Engineer: What surface of large ribosomal subunit protein bL17 does this antibody Fv cover?

The target is: MRHRNGLRKLNRTSSHRLAMFRNLTNSLLEHEIIKTTLPKAKELRRVVEPVITLGKNPSLAGKRLAFDRLRNRDNVIKIFSELGPRYQNRNGGYIRILKCGFRRGDNAPMAIVELLDRPEAGIISNDSAD

The starting design is: VH: EVQLVESGGGLVQPGGSLRLSCAASGFTFSRYAMNWVRQAPGKGLEWVGQIFRSSPSTTTHYAESVKGRFTISRDDSKNSLYLQMNSLKTEDTAVYYCARNRKYSRGGLEYWGQGTTVTVSS VL: DIVMTQTPLSLSVTPGQPASISCKSSQSVDFLPGFNLLNWVLQKPGQSPQRLIYEASNRFSGVPDRFSGSGSGTDFTLKISRVEAEDVGVYYCMQTLQPYTFGQGTKLEIK

Modelled complex:
């Protein structure tokens, strides 16, 4: 890869990072609670909340935009059928981040990311996109 | 393995009441919308209703033919789905199946129980 | 309610031959163009219904690839490329917009 300067590395890293956040977004929407590193949790909130907001005022354009961002039909359906109506009376703030210690080995700061008002007894999904 | 087991069927007179149960295992019950589907003798399938995943509030939907007479509930701590049937009519005679959506309330019905038979006659 | 109309209501097929079942809805079952909330269910004799196809064309896990679904909007088709004896039963289409509705069923028999 490194036939050019670090700029090409950064572009590949950016593409990998975008795919990772798409996967994390889809995991959070599906499971409604996941465990990931704290830095990823903070960025994930910024990425996911606008997508959920699309579901509050259904439109063809909004559905297409959600699919473009998620590329996951089940989660797009969930946004407009369940999540949008769930949060109809909230202006943002659909996601809670709870710090939950450090990962063994590399001591990375960890967090639980969850959708508010989620169904109880959900299994926490570990981040598998790394 | 996913299992759904219905129980509580039987013979009941018109105007009577009956409560069906569906015991679920092999999956995280609280994550799925659940449905009741019935089949009258020699007839096709008819959707009875759906209950969404719990919290913050339970959402239920019913076929027009049972609205006001049937109530769907769930107890996630017992992995159980219920159908309370009141003011029963002879046309409610059917095998009653519980069925789980594949994903959310709009997903296809992926798993089905064996059914329990309700007979409404005098 | 969305009315689902299946044709034919009964079908008799020689083993190894193809079969095709039509399902028409009284209004679109699309969530988006290409996202059809249309499903197929099979009920074999004496058994509970079982999953077959979701979102018009996706086979559930374990469903043989001789089954294929197609269509969009209001017109849908289930095809079996080579019918086998185990395919006997009643096939239902079902839409999962609220409220859910089924077609009348198509009984498949082997001649």
């Amino acid at each position: 890869m490194r036939h050019r300067n670090g700029l090409r590395k950064l572009n590949r890293t950016s593409s990998h990072r975008l795919a990772m956040f798409r996967n994390l977004t889809n995991s959070l929407l599906e499971h409604e609670i996941i465990k990931t590193t704290l830095p990823k949790a903070k960025e994930l909130r910024r990425v996911v909340e606008p997508v959920i907001t699309l579901g509050k005022n259904p439109s063809l354009a909004g559905k297409r935009l959600a699919f473009d961002r998620l590329r996951n039909r089940d989660n797009v359906i969930k946004i407009f059928s369940e999540l949008g109506p769930r949060y109809q009376n909230r202006n943002g703030g659909y996601i809670r981040i709870l710090k939950c210690g450090f990962r063994r080995g590399d001591n990375a700061p960890m967090a639980i990311v969850e959708l508010l008002d989620r169904p109880e007894a959900g299994i926490i999904s570990n981040d598998s996109a790394d | 393995e996913v299992q759904l087991v219905e129980s509580g069927g039987g013979l009941v007179q018109p105007g009577g009441s009956l409560r069906l149960s569906c015991a679920a295992s092999g999956f995280t019950f609280s994550r799925y919308a659940m449905n009741w589907v019935r089949q009258a003798p020699g007839k096709g399938l008819e959707w009875v209703g759906q209950i969404f995943r719990s919290s913050p509030s339970t959402t239920t939907h019913y076929a027009e033919s049972v609205k006001g007479r049937f109530t769907i509930s769930r107890d996630d701590s017992k992995n159980s789905l219920y159908l309370q049937m009141n003011s029963l009519k002879t046309e409610d005679t059917a095998v009653y199946y519980c069925a789980r959506n594949r994903k959310y309330s709009r997903g296809g019905l992926e798993y089905w129980g064996q059914g329990t038979t309700v007979t409404v006659s005098s | 309610d969305i009315v689902m109309t299946q044709t034919p209501l009964s079908l008799s097929v020689t083993p190894g031959q193809p079969a095709s079942i039509s399902c028409k809805s009284s209004q679109s079952v699309d969530f988006l163009p290409g996202f059809n909330l249309l499903n197929w269910v099979l009920q074999k004799p004496g058994q509970s219904p079982q999953r077959l196809i979701y979102e018009a064309s996706n086979r559930f896990s374990g469903v043989p690839d001789r089954f294929s679904g197609s269509g969009s909007g209001t017109d849908f088709t289930l095809k079996i490329s080579r019918v086998e004896a185990e395919d006997v039963g009643v096939y239902y289409c079902m839409q999962t917009l609220q409220p859910y509705t089924f077609g009348q069923g198509t009984k498949l028999e082997i001649k």

Analyst: A mostly helical patch that mixes hydrophobic and charged side chains, plus a loop near the C-terminus. All structures and binding outcomes here are computed predictions, not measurements. H: and L: mark the binder's heavy and light chains, target residues have no prefix, and numbering is sequential along each chain.

CDR-L1 covers Phe67, Val76, Ile77 and Phe80. CDR-H3 follows the helix from Asp74 to Glu82, while CDR-H1 and CDR-H2 reach the loop at Pro119 and Glu120. Each design is made from and compared with the best so far, the reference.

Engineer: What's H:T28I + L:F31A likely to do to binding?

Analyst: Diminish it greatly, according to the prediction. In CDR-L1, L:Phe31 rests against Lys63, Ile77 and Phe80, whereas H:Thr28 in CDR-H1 only grazes Ile123. The variant cannot be placed reliably on the target. Losing the ring from that hydrophobic patch is the likelier cause, though neither mutation is isolated.

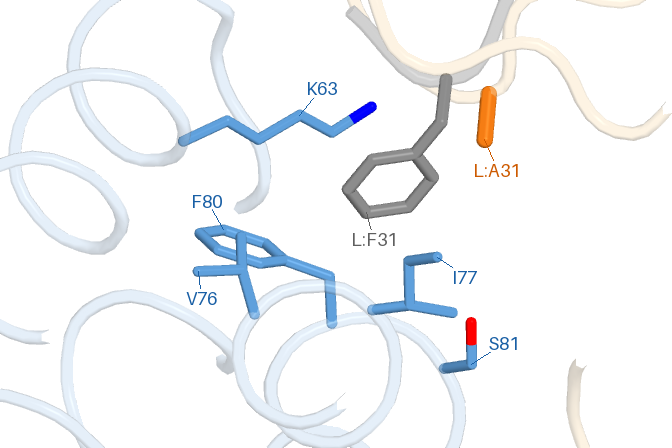
L:F31A, overlaid on the reference pose, with the old side chain gray, the new one orange, and target residues including Lys63, Ile77 and Phe80 blue. Dashes in these pictures mark polar contacts in a single prediction; the text counts only contacts that most of the models share.

Engineer: Does L:Y100R leave binding intact?

Analyst: Yes, predicted binding is essentially untouched. Neither tyrosine nor arginine at this CDR-L3 position keeps contact with the target, which may be why the charge is tolerated. Elsewhere, H:Tyr104 gains contact with Glu82 and L:Leu32 leaves Leu60. The starting design remains the reference.

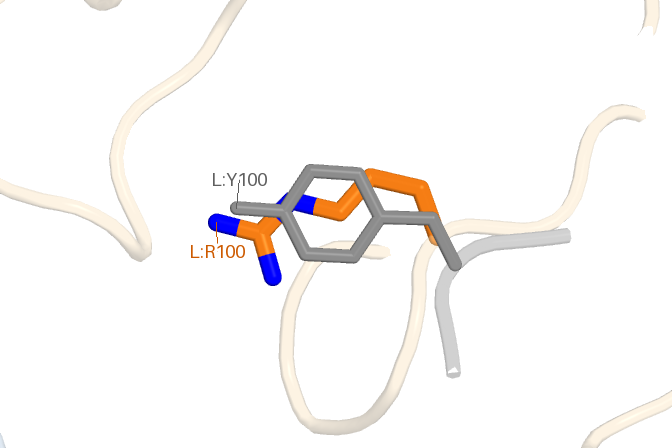
L:Y100R, with no target residue near enough to show.

Engineer: What does H:S55G + H:K103L do to the strength of the complex?

Analyst: It's predicted to strengthen it, and this design becomes the reference. In CDR-H3, H:Leu103 gives up the lysine's salt bridge to Glu30 but still lies against Asp74. In CDR-H2, H:Ser55 skims Asp117, Arg118 and Pro119, and the glycine skims Arg86 and Asp117. The binder repositions, bringing H:Ser30 against Pro119. A more flexible CDR-H2 or release from the salt bridge might allow a better fit, but this pair cannot separate the two.

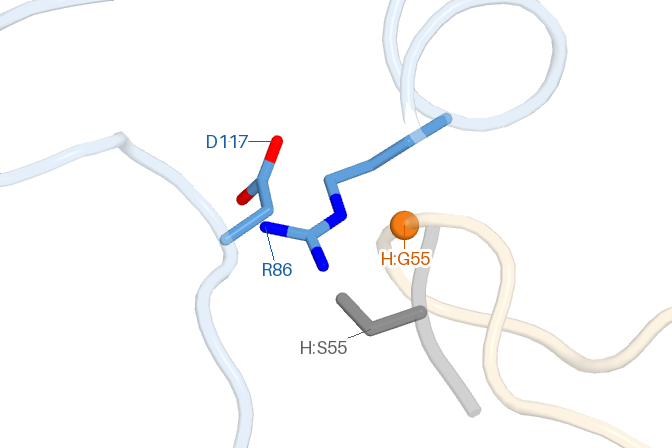
H:S55G near Arg86 and Asp117, with the earlier binder overlaid on the new pose.

Engineer: True or false: the H:S54L variant binds less tightly than the reference does.

Analyst: False; predicted binding is roughly equal. H:Ser54 in CDR-H2 touches Pro85, and the larger leucine also reaches Glu82 and Arg86. As the binder moves, the L:Phe31 backbone gains a hydrogen bond to Lys63, but H:Ser30 leaves Pro119. The gains and losses may cancel, and the mutation is not kept.

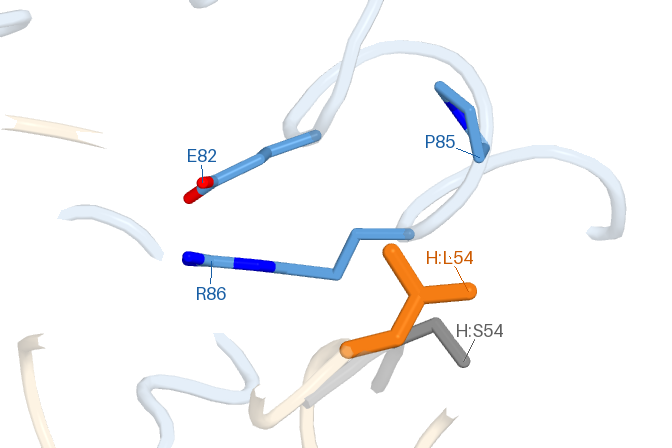
H:S54L beside Glu82, Pro85 and Arg86.

Engineer: What's H:L103P + H:S105P likely to do to binding?

Analyst: The expected result is a large loss. In the reference's CDR-H3, H:Leu103 meets Asp74 and the H:Ser105 backbone hydrogen-bonds to Glu82. The variant has no dependable placement, so its contacts are unknown. Proline restricts the backbone, and two so close together might distort the loop, but either could be responsible.

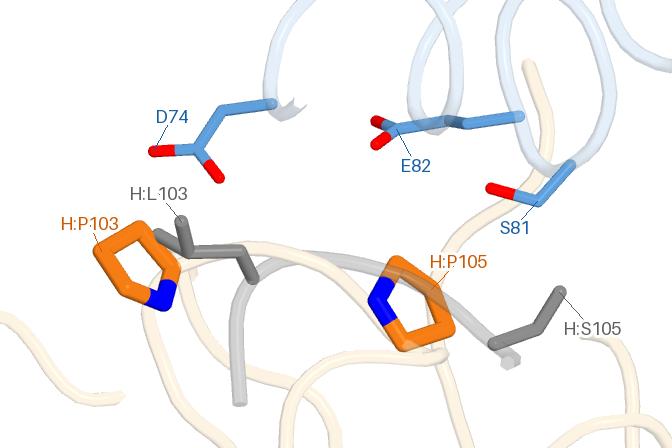
H:L103P + H:S105P with Asp74, Ser81 and Glu82.

Engineer: Does H:L103K leave binding intact?

Analyst: No, it impairs predicted binding. The leucine's contact with Asp74 goes, and the restored lysine finds no lasting partner. The binder settles differently: H:Arg106 leaves Ser81 for a salt bridge with Asp74, H:Ser105 loses its bond to Glu82, and H:Ser30 leaves Pro119. Because H:Gly55 stays, this shows that leucine itself helps here, perhaps by keeping CDR-H3 aligned along the helix.

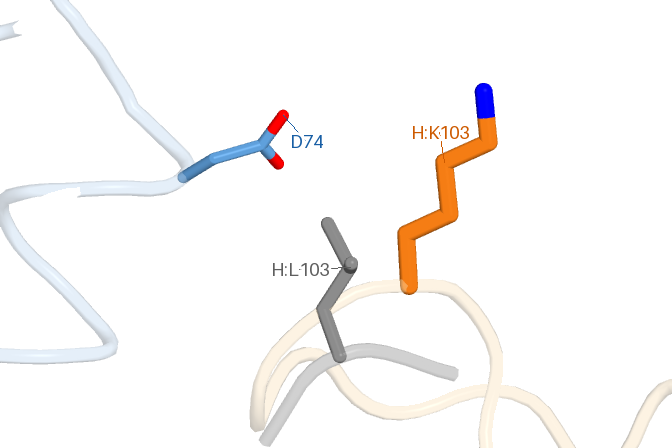
H:L103K beside Asp74.

Engineer: What does H:A33E do to the strength of the complex?

Analyst: It weakens the modelled complex severely. H:Ala33 in CDR-H1 sits just within reach of Glu82, and the glutamate makes no stable contact. The binder moves, losing the H:Ser105 bond to Glu82 and the contacts of H:Ser30 with Pro119 and L:Phe35 with Val76. A larger, negative side chain near Glu82 probably brings repulsion or crowding.

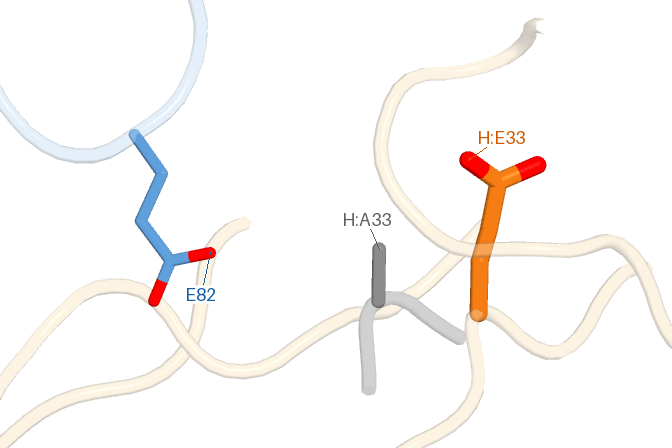
H:A33E beside Glu82.

Engineer: True or false: the L:E55T variant binds less tightly than the reference does.

Analyst: True, it's predicted to bind less tightly. L:Glu55 in CDR-L2 lies near the similarly negative Asp74, and threonine removes that pairing without making a contact of its own. H:Ser30 also leaves Pro119. Relieving repulsion would ordinarily help, so the local contacts don't explain this result.

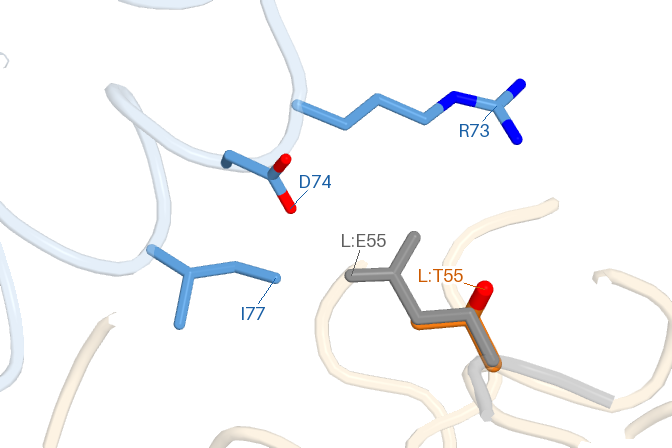
L:E55T with Arg73, Asp74 and Ile77.

Engineer: What's H:Y104Q likely to do to binding?

Analyst: Likely diminish it, by the prediction. H:Tyr104 in CDR-H3 hydrogen-bonds to Asp74 and lies across Asp74, Ile77, Lys78 and Glu82. Glutamine instead hydrogen-bonds to Lys78 and the Glu30 backbone. Those polar links apparently cannot replace a broad ring lying along the helix.

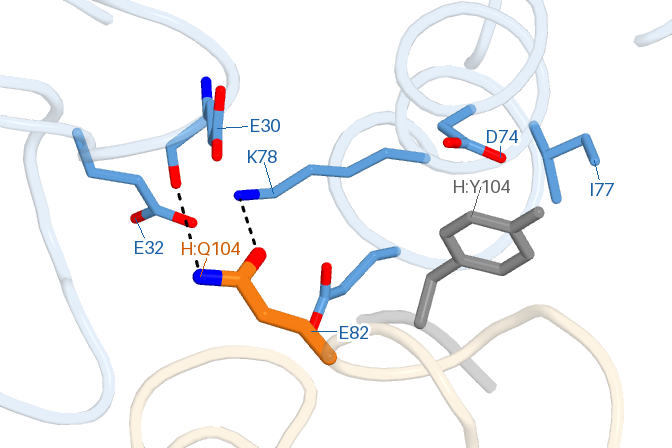
H:Y104Q among Glu30, Asp74, Ile77, Lys78 and Glu82.

Engineer: Does H:F52Y leave binding intact?

Analyst: No, it's expected to impair it. H:Phe52 in CDR-H2 rests against Glu82, while tyrosine only brushes Ser81, and the H:Ser105 backbone bond to Glu82 disappears. Tyrosine adds just a hydroxyl, which suggests that the ring's tip has little room for an extra polar group.

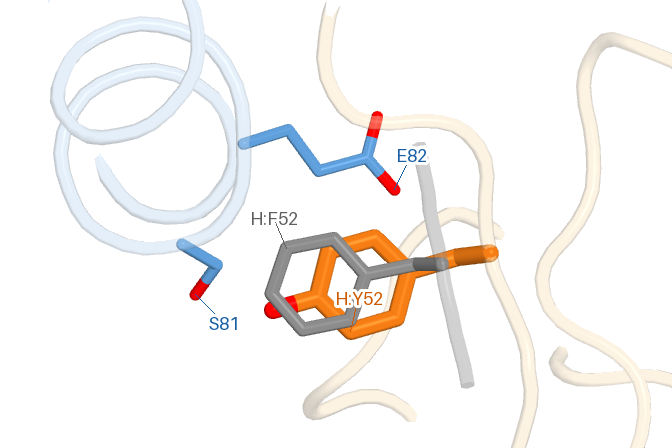
H:F52Y beside Ser81 and Glu82.

Engineer: What does H:S105P alone do to the strength of the complex?

Analyst: It strengthens the modelled complex, and this design becomes the reference. Proline has no backbone NH to donate, so the hydrogen bond to Glu82 goes, but its ring fits against Ser81 and Glu82. It may also hold CDR-H3 in a suitable shape. The earlier loss with two prolines therefore points to H:Pro103, alone or in combination.

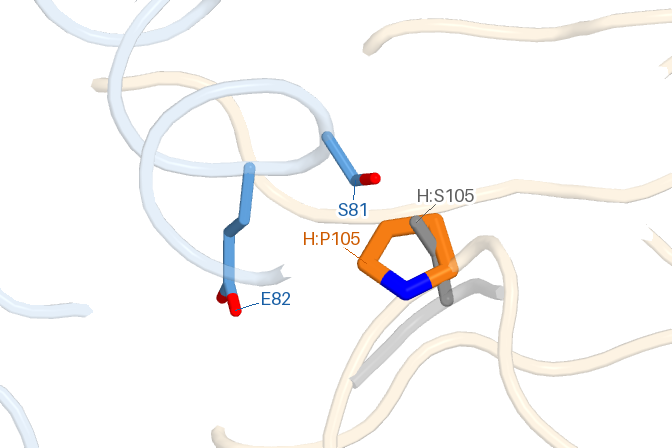
H:S105P beside Ser81 and Glu82.

Engineer: True or false: the H:Y104N variant binds less tightly than this reference does.

Analyst: True, computed binding is weaker. The tyrosine spans Asp74, Ile77 and Lys78, but the shorter asparagine keeps only Ile77 and loses the hydrogen bond to Asp74. The binder also slips, separating H:Pro105 from Glu82, H:Ser30 from the Pro119 backbone and H:Arg31 from Glu120. As with glutamine, an amide seems to offer too little surface.

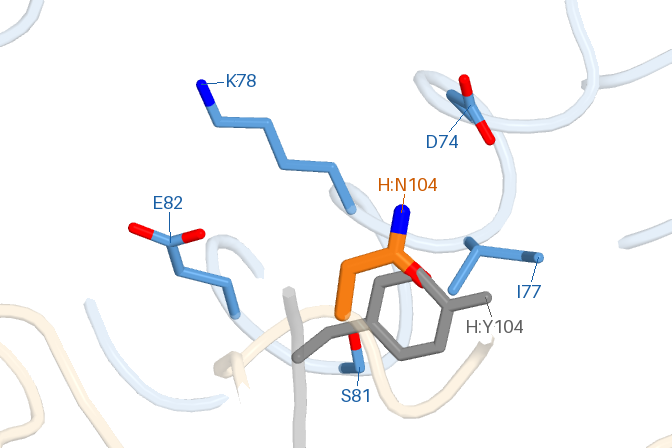
H:Y104N with Asp74, Ile77, Lys78, Ser81 and Glu82.

Engineer: What's H:L103P + H:Y104P likely to do to binding?

Analyst: It's predicted to diminish it sharply. H:Pro103 loses Asp74, and H:Pro104 trades the tyrosine's contacts for a faint touch on Glu82. H:Pro105 leaves Ser81, although H:Pro56 gains Asp117. Three consecutive prolines probably constrain CDR-H3 unfavorably while removing useful side chains, and the blame cannot be divided between the mutations.

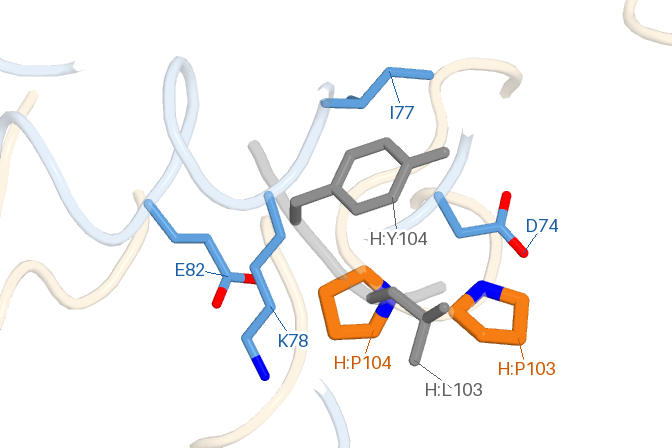
H:L103P + H:Y104P with Asp74, Ile77, Lys78 and Glu82.

Engineer: Does H:S54L leave binding intact in the current reference?

Analyst: No, here it greatly impairs predicted binding. Leucine again extends the serine's Pro85 contact to Glu82 and Arg86, but now the binder's movement pulls H:Phe52 off Pro85 and H:Pro105 off Ser81. The same mutation is about neutral alongside H:Ser105, so the stiffer proline loop may be less able to accommodate the bulk.

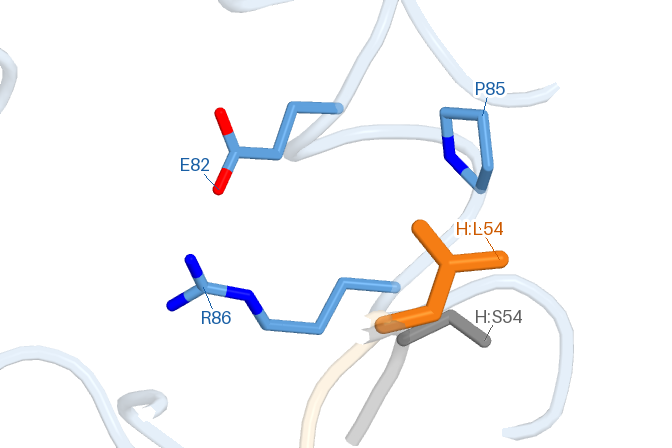
H:S54L with Glu82, Pro85 and Arg86.

Engineer: What does H:Y104R + H:P105S do to the strength of the complex?

Analyst: It weakens it greatly in the prediction. H:Arg104 abandons Asp74 and Ile77 for salt bridges with Glu32 and Glu82, which also puts it near the positive Lys78 and Arg86. H:Ser105 hydrogen-bonds to Ser81 and Glu82, where the proline ring sits in the reference. The binder reorients, and H:Phe52 and H:Ser54 leave Pro85. Serine is already the less favored choice, and losing the tyrosine probably adds to the cost despite the new polar bonds.

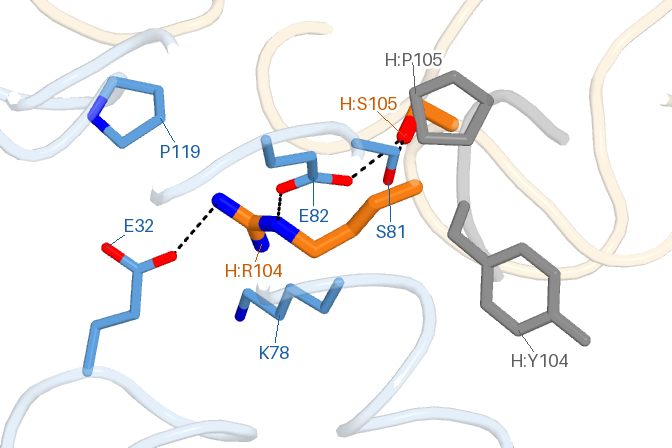
H:Y104R + H:P105S near Glu32, Lys78, Ser81 and Glu82, with the earlier binder overlaid on the new pose.

Engineer: True or false: the H:F52V variant binds less tightly than the reference does.

Analyst: True, its predicted binding is weaker. H:Phe52 lies against Glu82 and Pro85, and valine holds neither. H:Ser54 also leaves Pro85, while H:Arg31 moves from Glu120 to Pro119. Taken with the tyrosine result, this suggests that the site suits a ring's reach without a hydroxyl.

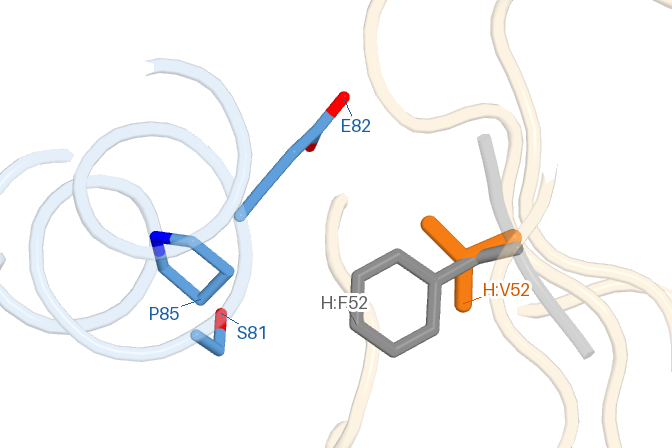
H:F52V with Ser81, Glu82 and Pro85.

Engineer: Which design comes out best overall?

Analyst: The one carrying H:S55G + H:K103L + H:S105P. It is predicted to bind far better than the start, and its interface is modelled with confidence.

Its sequence is: VH: EVQLVESGGGLVQPGGSLRLSCAASGFTFSRYAMNWVRQAPGKGLEWVGQIFRSGPSTTTHYAESVKGRFTISRDDSKNSLYLQMNSLKTEDTAVYYCARNRLYPRGGLEYWGQGTTVTVSS VL: DIVMTQTPLSLSVTPGQPASISCKSSQSVDFLPGFNLLNWVLQKPGQSPQRLIYEASNRFSGVPDRFSGSGSGTDFTLKISRVEAEDVGVYYCMQTLQPYTFGQGTKLEIK

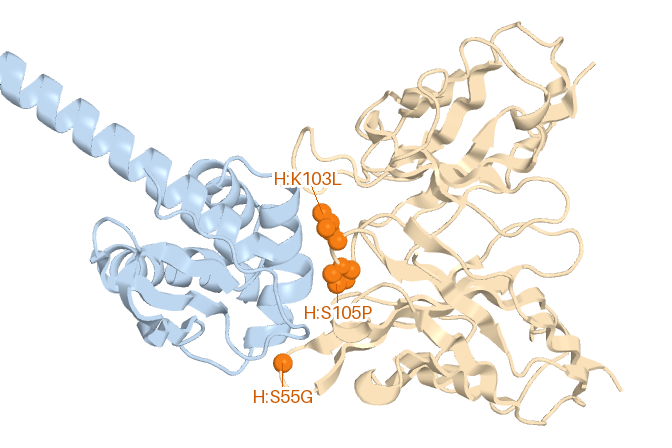
The whole final complex, with the target pale blue, the binder pale orange, and side chains that differ from the start as orange spheres.

Engineer: So what does this target want from a binder?

Analyst: The predictions favor close-fitting rings and nonpolar side chains along the helix, despite its charges. In CDR-H3, that means H:Leu103 against Asp74, H:Tyr104 across Asp74, Ile77 and Lys78, and H:Pro105 against Ser81 and Glu82. H:Arg102 keeps a salt bridge to Asp74, though no design tests it.

In CDR-H2, they favor H:Phe52 against Glu82 and Pro85, with the small H:Ser54 nearby. H:Gly55 is retained, but its own contribution is uncertain. On the light chain, L:Phe31 and L:Phe35 cover the hydrophobic patch around Val76 and Ile77, though neither is tested alone, and L:Glu55 is preferred to threonine.

The predictions argue against replacing H:Tyr104 or H:Phe52, putting glutamate in place of H:Ala33, combining H:Leu54 with H:Pro105, or using proline pairs that include H:Pro103. New hydrogen bonds and salt bridges do not appear to make up for losing the close fit along the helix.